Mutations in a minibinder against an Elstera isochorismatase-like protein

The target is an isochorismatase-like domain-containing protein from Elstera.

Target sequence: MPRAALLLIDFQNAVFEPPAAKAEDADAILGHLTRLQAAARAAGVPVVMVQHEEAGGEWERGTDTWAWPAAIAPQPGDHLISKESCDAFRDTELAAVLAKLGVTDLYVCGYATEFCLDTSIRRAASDGFRVKVIADAQTTRNRPHLSAAALRQHHLWVWENMSVKDNPIGITETAAVIGAWKG

Starting binder sequence: SRWRAFVDAQMEQFSDEEALRELRRRARELGSPQLQAELGDDDDDDVSRFSRESLEDAFAVLYAQAGRYV

Here is the predicted structure of the unmutated complex.
């Protein structure tokens, strides 16, 4: 039997800072993430939250910017993973936690499109997970050479069209995921 | 916060004209078309088109674009 998990990566307070450069659509996406967590919990779908940490900046463990936004803070029963690399599986318990839960299908959301999300999405698909990216619940910032909008559009296209033999990556949206979990 | 300390230090160190020149230099080194378009180039030296707040925002954007990515 397929078993889903919500995999929420790196959408920590840092994505709102500095305000002049906050991640694209961050406030709307925070709302989508809140709804996704609630729907997952009500449906018995594990909520797996991956928190990035890195010394010396906005991602430093224990700082306000490293912390989760209050609206999506972990709740009892959620599965918490800490990572120090773009790849959420590298040197973490993520694979072991997913295996213990019997997870086969990953619904991926969070930050940032072209870094931690891209790395972790490709890793998960290559490792045999059925991956669905929640398009309106993932984002990035404007980067030195490309806008956040261009980066988001390009990566959704790449993921949907890239070759993963017998295990293509799917693209979905918040409303569709919630509808499927209610039904 | 670290980005605010960075911005405050830049704005204490530079006059508005100096800040604009420094921002343009760093935007070119970083290769940021966004910042380059927003700031113009050295031939466009009318600093009065930039409020102090807009210069602060530009340093904040520079900080975010020069940082480690996740």
């Amino acid at each position: 039997m397929p078993r889903a998990a919500l995999l929420l990566i790196d959408f920590q307070n840092a994505v709102f800072e500095p305000p002049a450069a906050k991640a694209e659509d961050a406030d709307a996406i925070l709302g989508h993430l809140t709804r996704l967590q609630a729907a997952a919990r009500a449906a018995g779908v594990p909520v797996v939250m991956v928190q990035h940490e890195e010394a010396g900046g906005e991602w430093e463990r224990g700082t306000d910017t490293w912390a989760w936004p209050a609206a999506i803070a972990p709740q009892p029963g959620d599965h918490l993973i800490s990572k120090e690399s773009c790849d959420a599986f590298r040197d973490t318990e993520l694979a072991a936690v997913l295996a213990k839960l019997g997870v086969t299908d990953l619904y991926v959301c969070g930050y940032a499109t072209e870094f931690c999300l891209d790395t972790s999405i490709r890793r998960a698909a290559s490792d045999g997970f059925r991956v669905k990216v929640i398009a309106d619940a993932q984002t990035t910032r404007n980067r030195p050479h490309l806008s956040a909008a261009a980066l988001r559009q390009h990566h959704l296209w790449v993921w949907e069209n890239m070759s993963v033999k017998d295990n293509p990556i799917g693209i979905t949206e918040t409303a569709a995921v919630i509808g499927a979990w209610k039904g | 916060s670290r980005w605010r300390a960075f911005v405050d230090a830049q704005m204490e160190q530079f006059s508005d004209e100096e800040a604009l020149r420094e921002l343009r230099r760093r935007a070119r080194e970083l290769g940021s078309p966004q910042l380059q378009a927003e700031l113009g180039d050295d031939d466009d030296d009318d600093v009065s088109r930039f409020s102090r707040e807009s210069l602060e925002d530009a340093f904040a954007v520079l900080y975010a674009q020069a940082g480690r990515y996740v």

Nothing here is measured: all structures and effects on binding are computed predictions.

The first mutant, Y69F, removes the hydroxyl from binder Tyr69, a loop residue that rests against Phe115 and Arg143 of the target. Its complex is predicted to bind about as tightly as the baseline, which at this point is the starting design. Phe69 keeps both contacts, suggesting that the hydroxyl adds little.

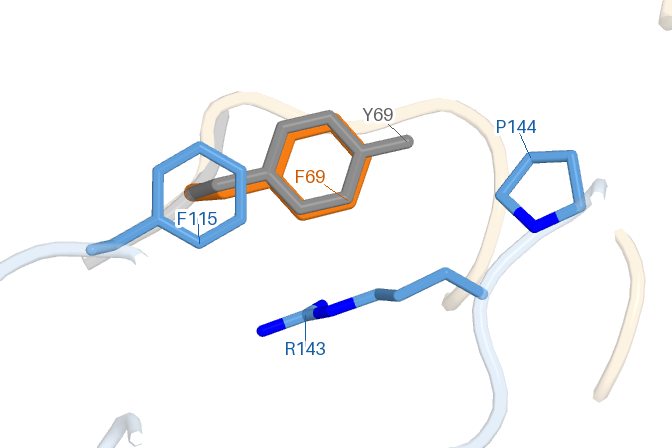
Y69F near target Phe115, Arg143 and Pro144, with the old side chain in gray, the new one in orange and target residues in blue. Only one of the repeated predictions is pictured each time, with dashes for its possible hydrogen bonds; the text follows the consensus of the predictions, so the two can differ.

A64G removes the methyl group of Ala64, in the binder's fourth helix, which lies against target Pro18. If we introduce it, the prediction is much looser binding. No reliable bound arrangement emerges, so contacts cannot be assigned. Glycine may both leave a gap beside the proline ring and destabilize the helix.

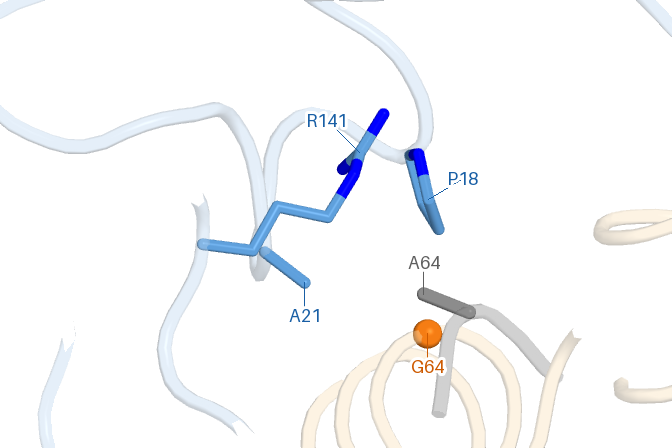
A64G with target Pro18, Ala21 and Arg141.

Y69W places a larger ring where binder Tyr69 meets target Phe115 and Arg143. Assessed against the target, this mutant shows essentially no change in predicted affinity. Trp69 touches the same residues, so the site appears to accept extra aromatic bulk without rewarding it.

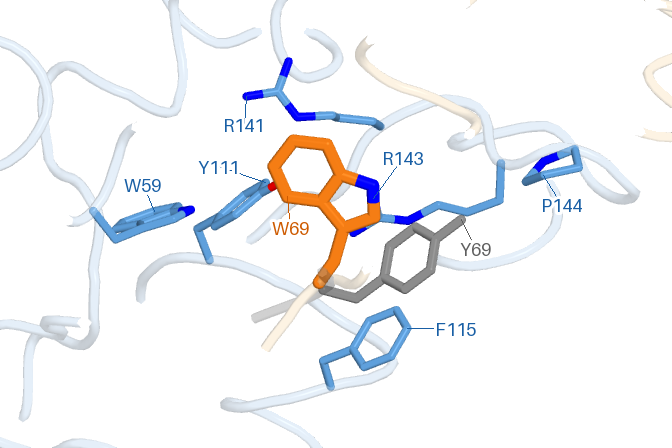
Y69W with target Trp59, Tyr111, Phe115, Arg141, Arg143 and Pro144.

Y63L replaces Tyr63 of the binder's fourth helix, which both leans on target Glu58 and hydrogen-bonds to it. The computed outcome, with the baseline as the point of comparison, is a loss. Leu63 makes no lasting contact with the target, probably because it is shorter and has no polar group to offer the glutamate.

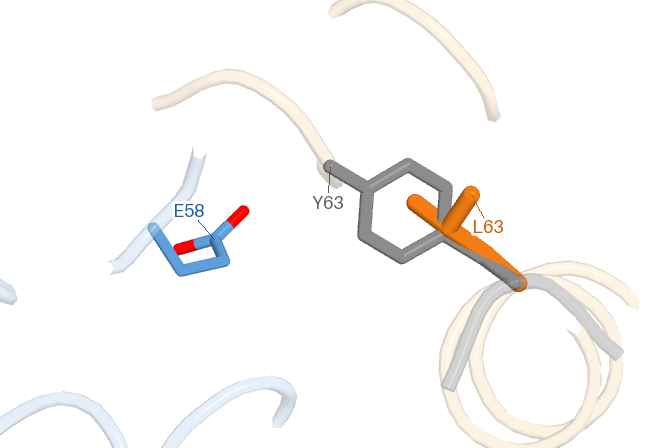
Y63L with target Glu58.

R68K changes binder Arg68, a loop residue that lies against target Glu54 and forms a salt bridge with it. With this mutation, the binder is predicted to be on par with the baseline. Lys68 keeps the charge but has no stable partner, and binder Val70 loses its packing and backbone hydrogen bond with target Cys116. The salt bridge seems dispensable, although the contacts do not explain why these losses cost so little.

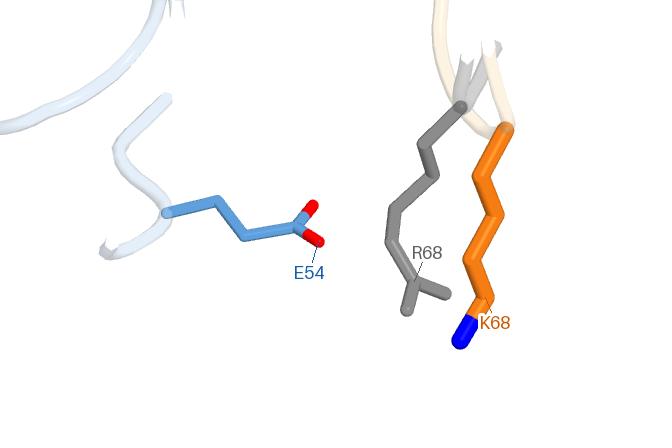
R68K with target Glu54.

Q34Y alters Gln34 in the binder's third helix, which touches and hydrogen-bonds to target Asn142. Introduced into the binder, it leaves the modelled affinity roughly conserved. Tyr34 lies against target His145 and Leu146 instead, while binder Arg68 no longer packs against Glu54. The new ring contacts may simply offset what is given up.

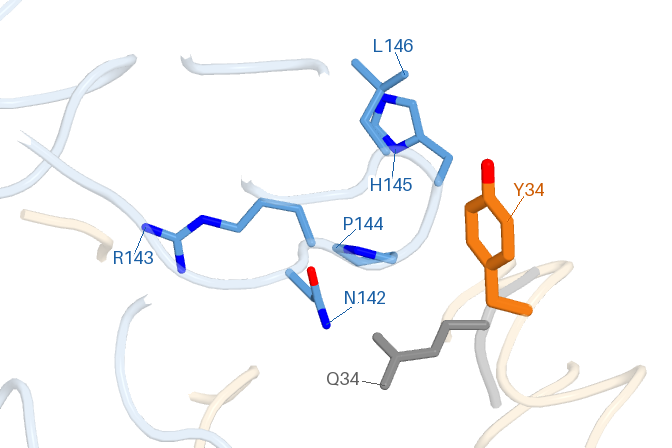
Q34Y with target Asn142, Arg143, Pro144, His145 and Leu146.

S32V substitutes binder Ser32, which sits against target Pro144 from the loop between the second and third helices. The resulting complex is predicted to bind less tightly than the baseline. Val32 does not hold the contact, and binder Leu30 also comes away from Pro144. A branched side chain may distort this short loop, and valine cannot cap the following helix as serine often does.

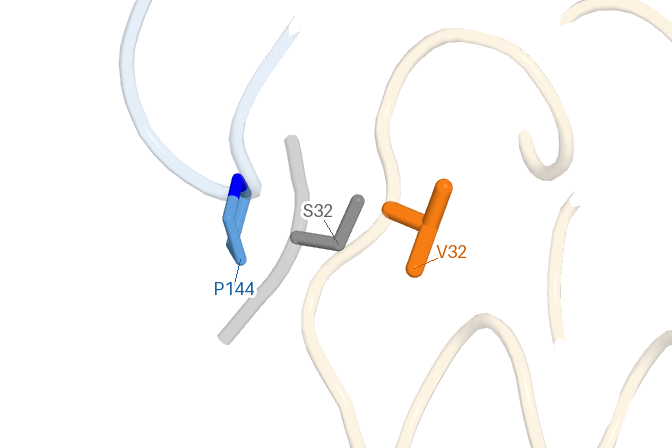
S32V with target Pro144.

G31Q adds a side chain at Gly31 in the same binder loop, which only grazes target Pro144 and His145. If we introduce it, we expect binding to hold steady. Gln31 is just as peripheral, which suggests that this position neither needs glycine nor gains from a longer polar group.

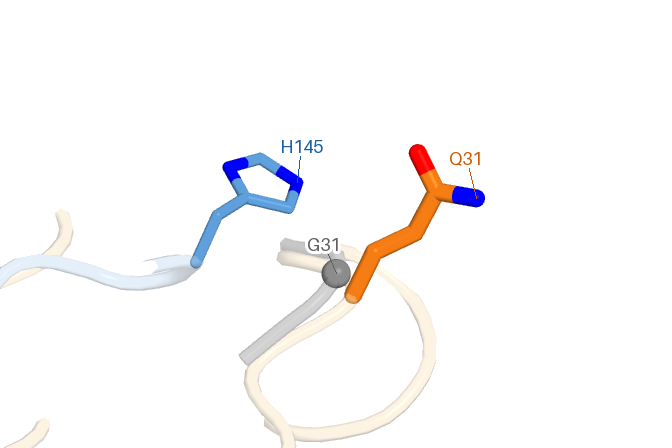
G31Q with target His145.

Q34K puts a positive charge in place of binder Gln34, the hydrogen-bond partner of target Asn142. Set against the target, the mutant shows no clear change in computed affinity. Lys34 only brushes Asn142, again suggesting that this hydrogen bond contributes little.

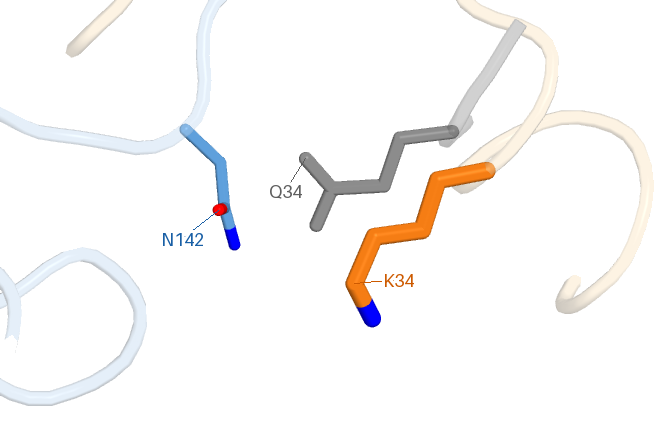
Q34K with target Asn142.

P33L replaces Pro33, at the start of the binder's third helix, which makes only glancing contact with target Pro144 and His145. The predicted outcome relative to the baseline is a gain, and this mutant becomes the new baseline. Leu33 rests against His145 and forms a backbone-to-backbone hydrogen bond with Pro144, although the backbone of binder Trp3 loses its bond to target Glu58. Proline has no amide hydrogen, so replacing it likely frees the backbone to donate a bond to the Pro144 carbonyl.

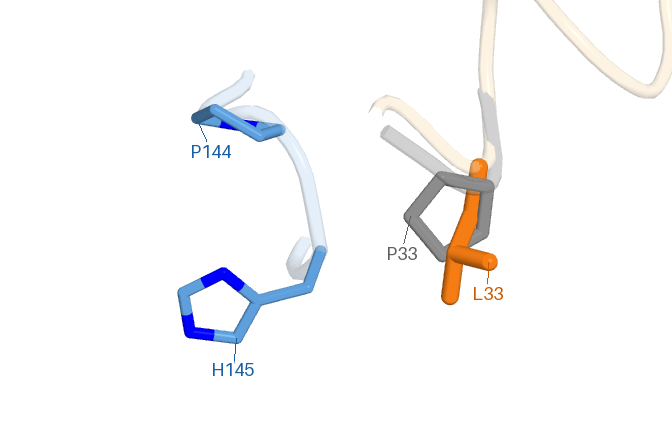
P33L with target Pro144 and His145.

A64G, now made on the baseline carrying P33L, again removes the binder methyl group that meets target Pro18. The prediction is a poorer binder than the baseline. Gly64 has no persistent target contact, and the return of the bond between binder Trp3 and target Glu58 does not compensate. Losses on both backgrounds support a role for alanine in covering Pro18, steadying the helix, or both.

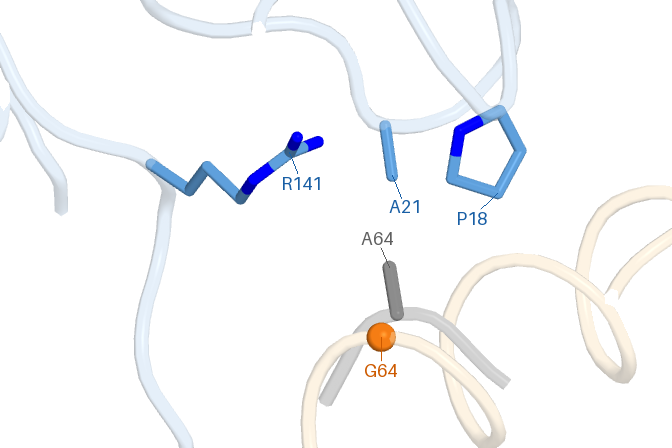
A64G in the binder carrying P33L, with target Pro18, Ala21 and Arg141.

Q34E swaps an amide for a carboxylate at binder Gln34, which still hydrogen-bonds to target Asn142. Introduced into the binder, it gives a predicted affinity that is about conserved. Glu34 keeps the hydrogen bond and also packs against Asn142. With aromatic, basic and acidic replacements all tolerated, this position appears to have little influence.

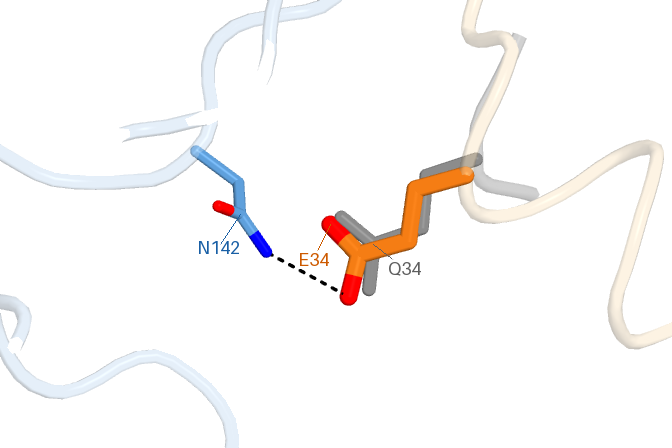
Q34E with target Asn142.

D43S removes a negative charge at binder Asp43, a loop residue with no regular target contact. The mutant complex is modelled to bind about as tightly as the baseline. Ser43 also stays clear of the target, which probably accounts for the result. The bond from binder Trp3 to target Glu58 reappears without evident benefit.

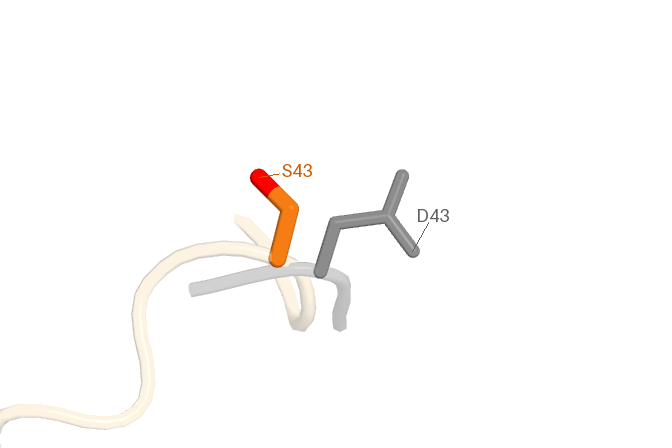
D43S, with no target residue near enough to be drawn.

Y69Q replaces the ring of binder Tyr69, which lies against target Phe115 and Arg143, with a flexible amide side chain. If we introduce it, the prediction is tighter binding, and the mutation joins P33L in the baseline. Gln69 keeps both packing contacts and adds a hydrogen bond to Arg143, while binder Trp3 regains its bond to Glu58. The Trp3 bond also returned in mutants that did not improve, so the likelier cause is the pairing with Arg143, which none of the aromatic residues achieved.

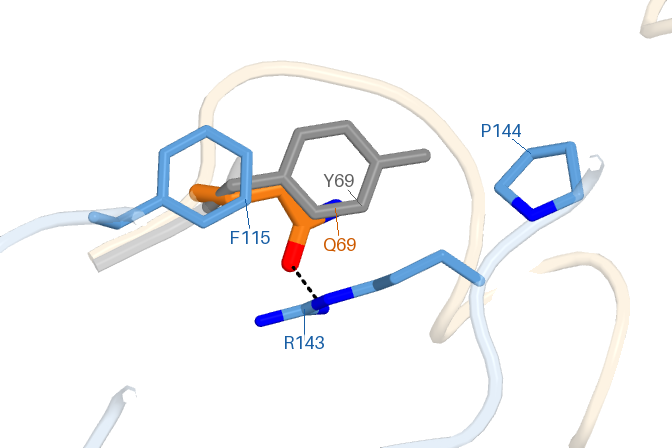
Y69Q with target Phe115, Arg143 and Pro144.

R2K changes Arg2 in the binder's first helix. This arginine lies along target Gly56 and Gly57, hydrogen-bonds to the Gly56 backbone, bonds through its own backbone to Glu58, and forms a salt bridge with Glu60. Evaluated against the target, the mutant shows little change in predicted affinity. Lys2 lets go of Gly56 but keeps the other interactions, so a long, positively charged side chain seems sufficient beside this acidic loop.

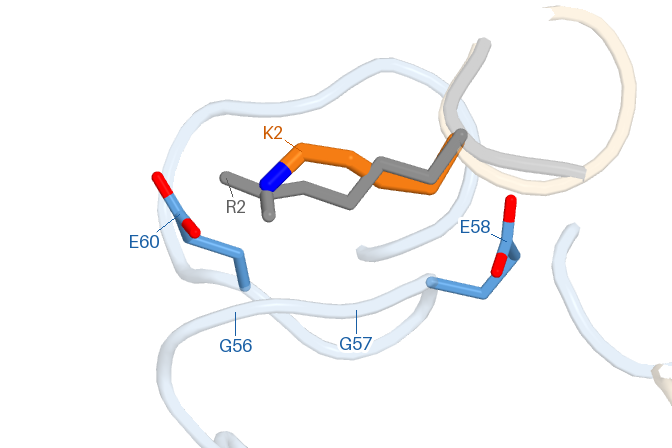
R2K with target Gly56, Gly57, Glu58 and Glu60.

Q69R introduces a positive charge at binder Gln69, which touches target Phe115 and Arg143 and hydrogen-bonds to the latter. The computed outcome against the baseline is a loss. Arg69 retains only Phe115. Elsewhere, binder Trp3 loses its bond to Glu58, and binder Gln34 recovers a bond to Asn142 that the baseline no longer makes. Repulsion from Arg143 is a plausible cause, since all the neutral residues tried here stay in contact with it.

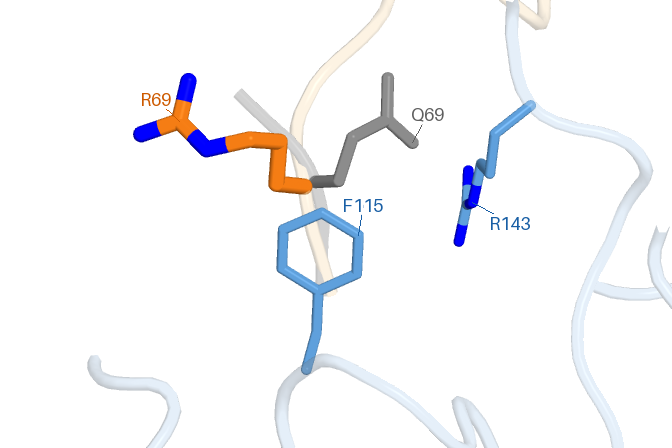
Q69R with target Phe115 and Arg143.

L33Q puts a polar side chain at binder Leu33, which rests against target His145 and shares a backbone hydrogen bond with Pro144. The mutant is predicted to be on par with the baseline. Gln33 preserves both interactions, suggesting that the earlier gain owes more to the freed backbone than to the hydrophobicity of leucine.

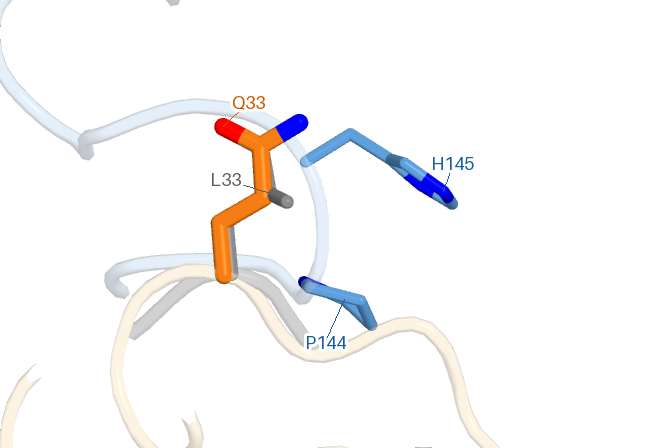
L33Q with target Pro144 and His145.

The best design overall carries P33L and Y69Q. It is predicted to bind far better than the starting design, and its interface is modelled with confidence.

Final binder sequence: SRWRAFVDAQMEQFSDEEALRELRRRARELGSLQLQAELGDDDDDDVSRFSRESLEDAFAVLYAQAGRQV

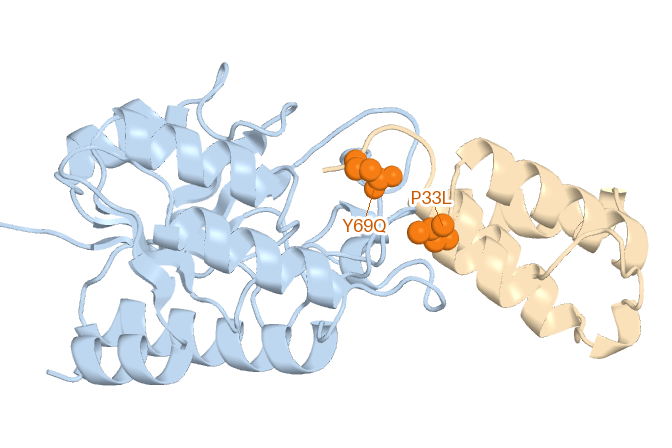
The whole final complex, with the target in pale blue, the binder in pale orange and the side chains that differ from the start as orange spheres.

The predictions favor a binder that closely follows the target loop from Arg143 to His145. Binder position 33 does best with a residue able to donate a backbone hydrogen bond to Pro144, with leucine and glutamine comparable and proline less suitable. At position 32, serine is preferred to valine and appears to help keep Leu30 against Pro144. Position 69 favors neutral glutamine, which packs against target Phe115 and hydrogen-bonds to Arg143. Aromatic residues fare less well there, and arginine is best avoided.

In the binder's fourth helix, the predictions favor keeping Ala64 against target Pro18 and Tyr63 bonded to target Glu58, and avoiding glycine at 64 and leucine at 63. Either arginine or lysine at binder position 2 suits target Glu60. Binder Trp3 against target Glu17, Pro18 and Pro19, binder Asp57, Ala60, Val61 and Gln65 along the fourth helix, and binder Val70 among target His52, Trp59, Tyr111 and Cys116 also form the modelled interface, but their side-chain preferences are untested. Binder positions 31, 34, 43 and 68 tolerate the substitutions tried, with no predicted gain.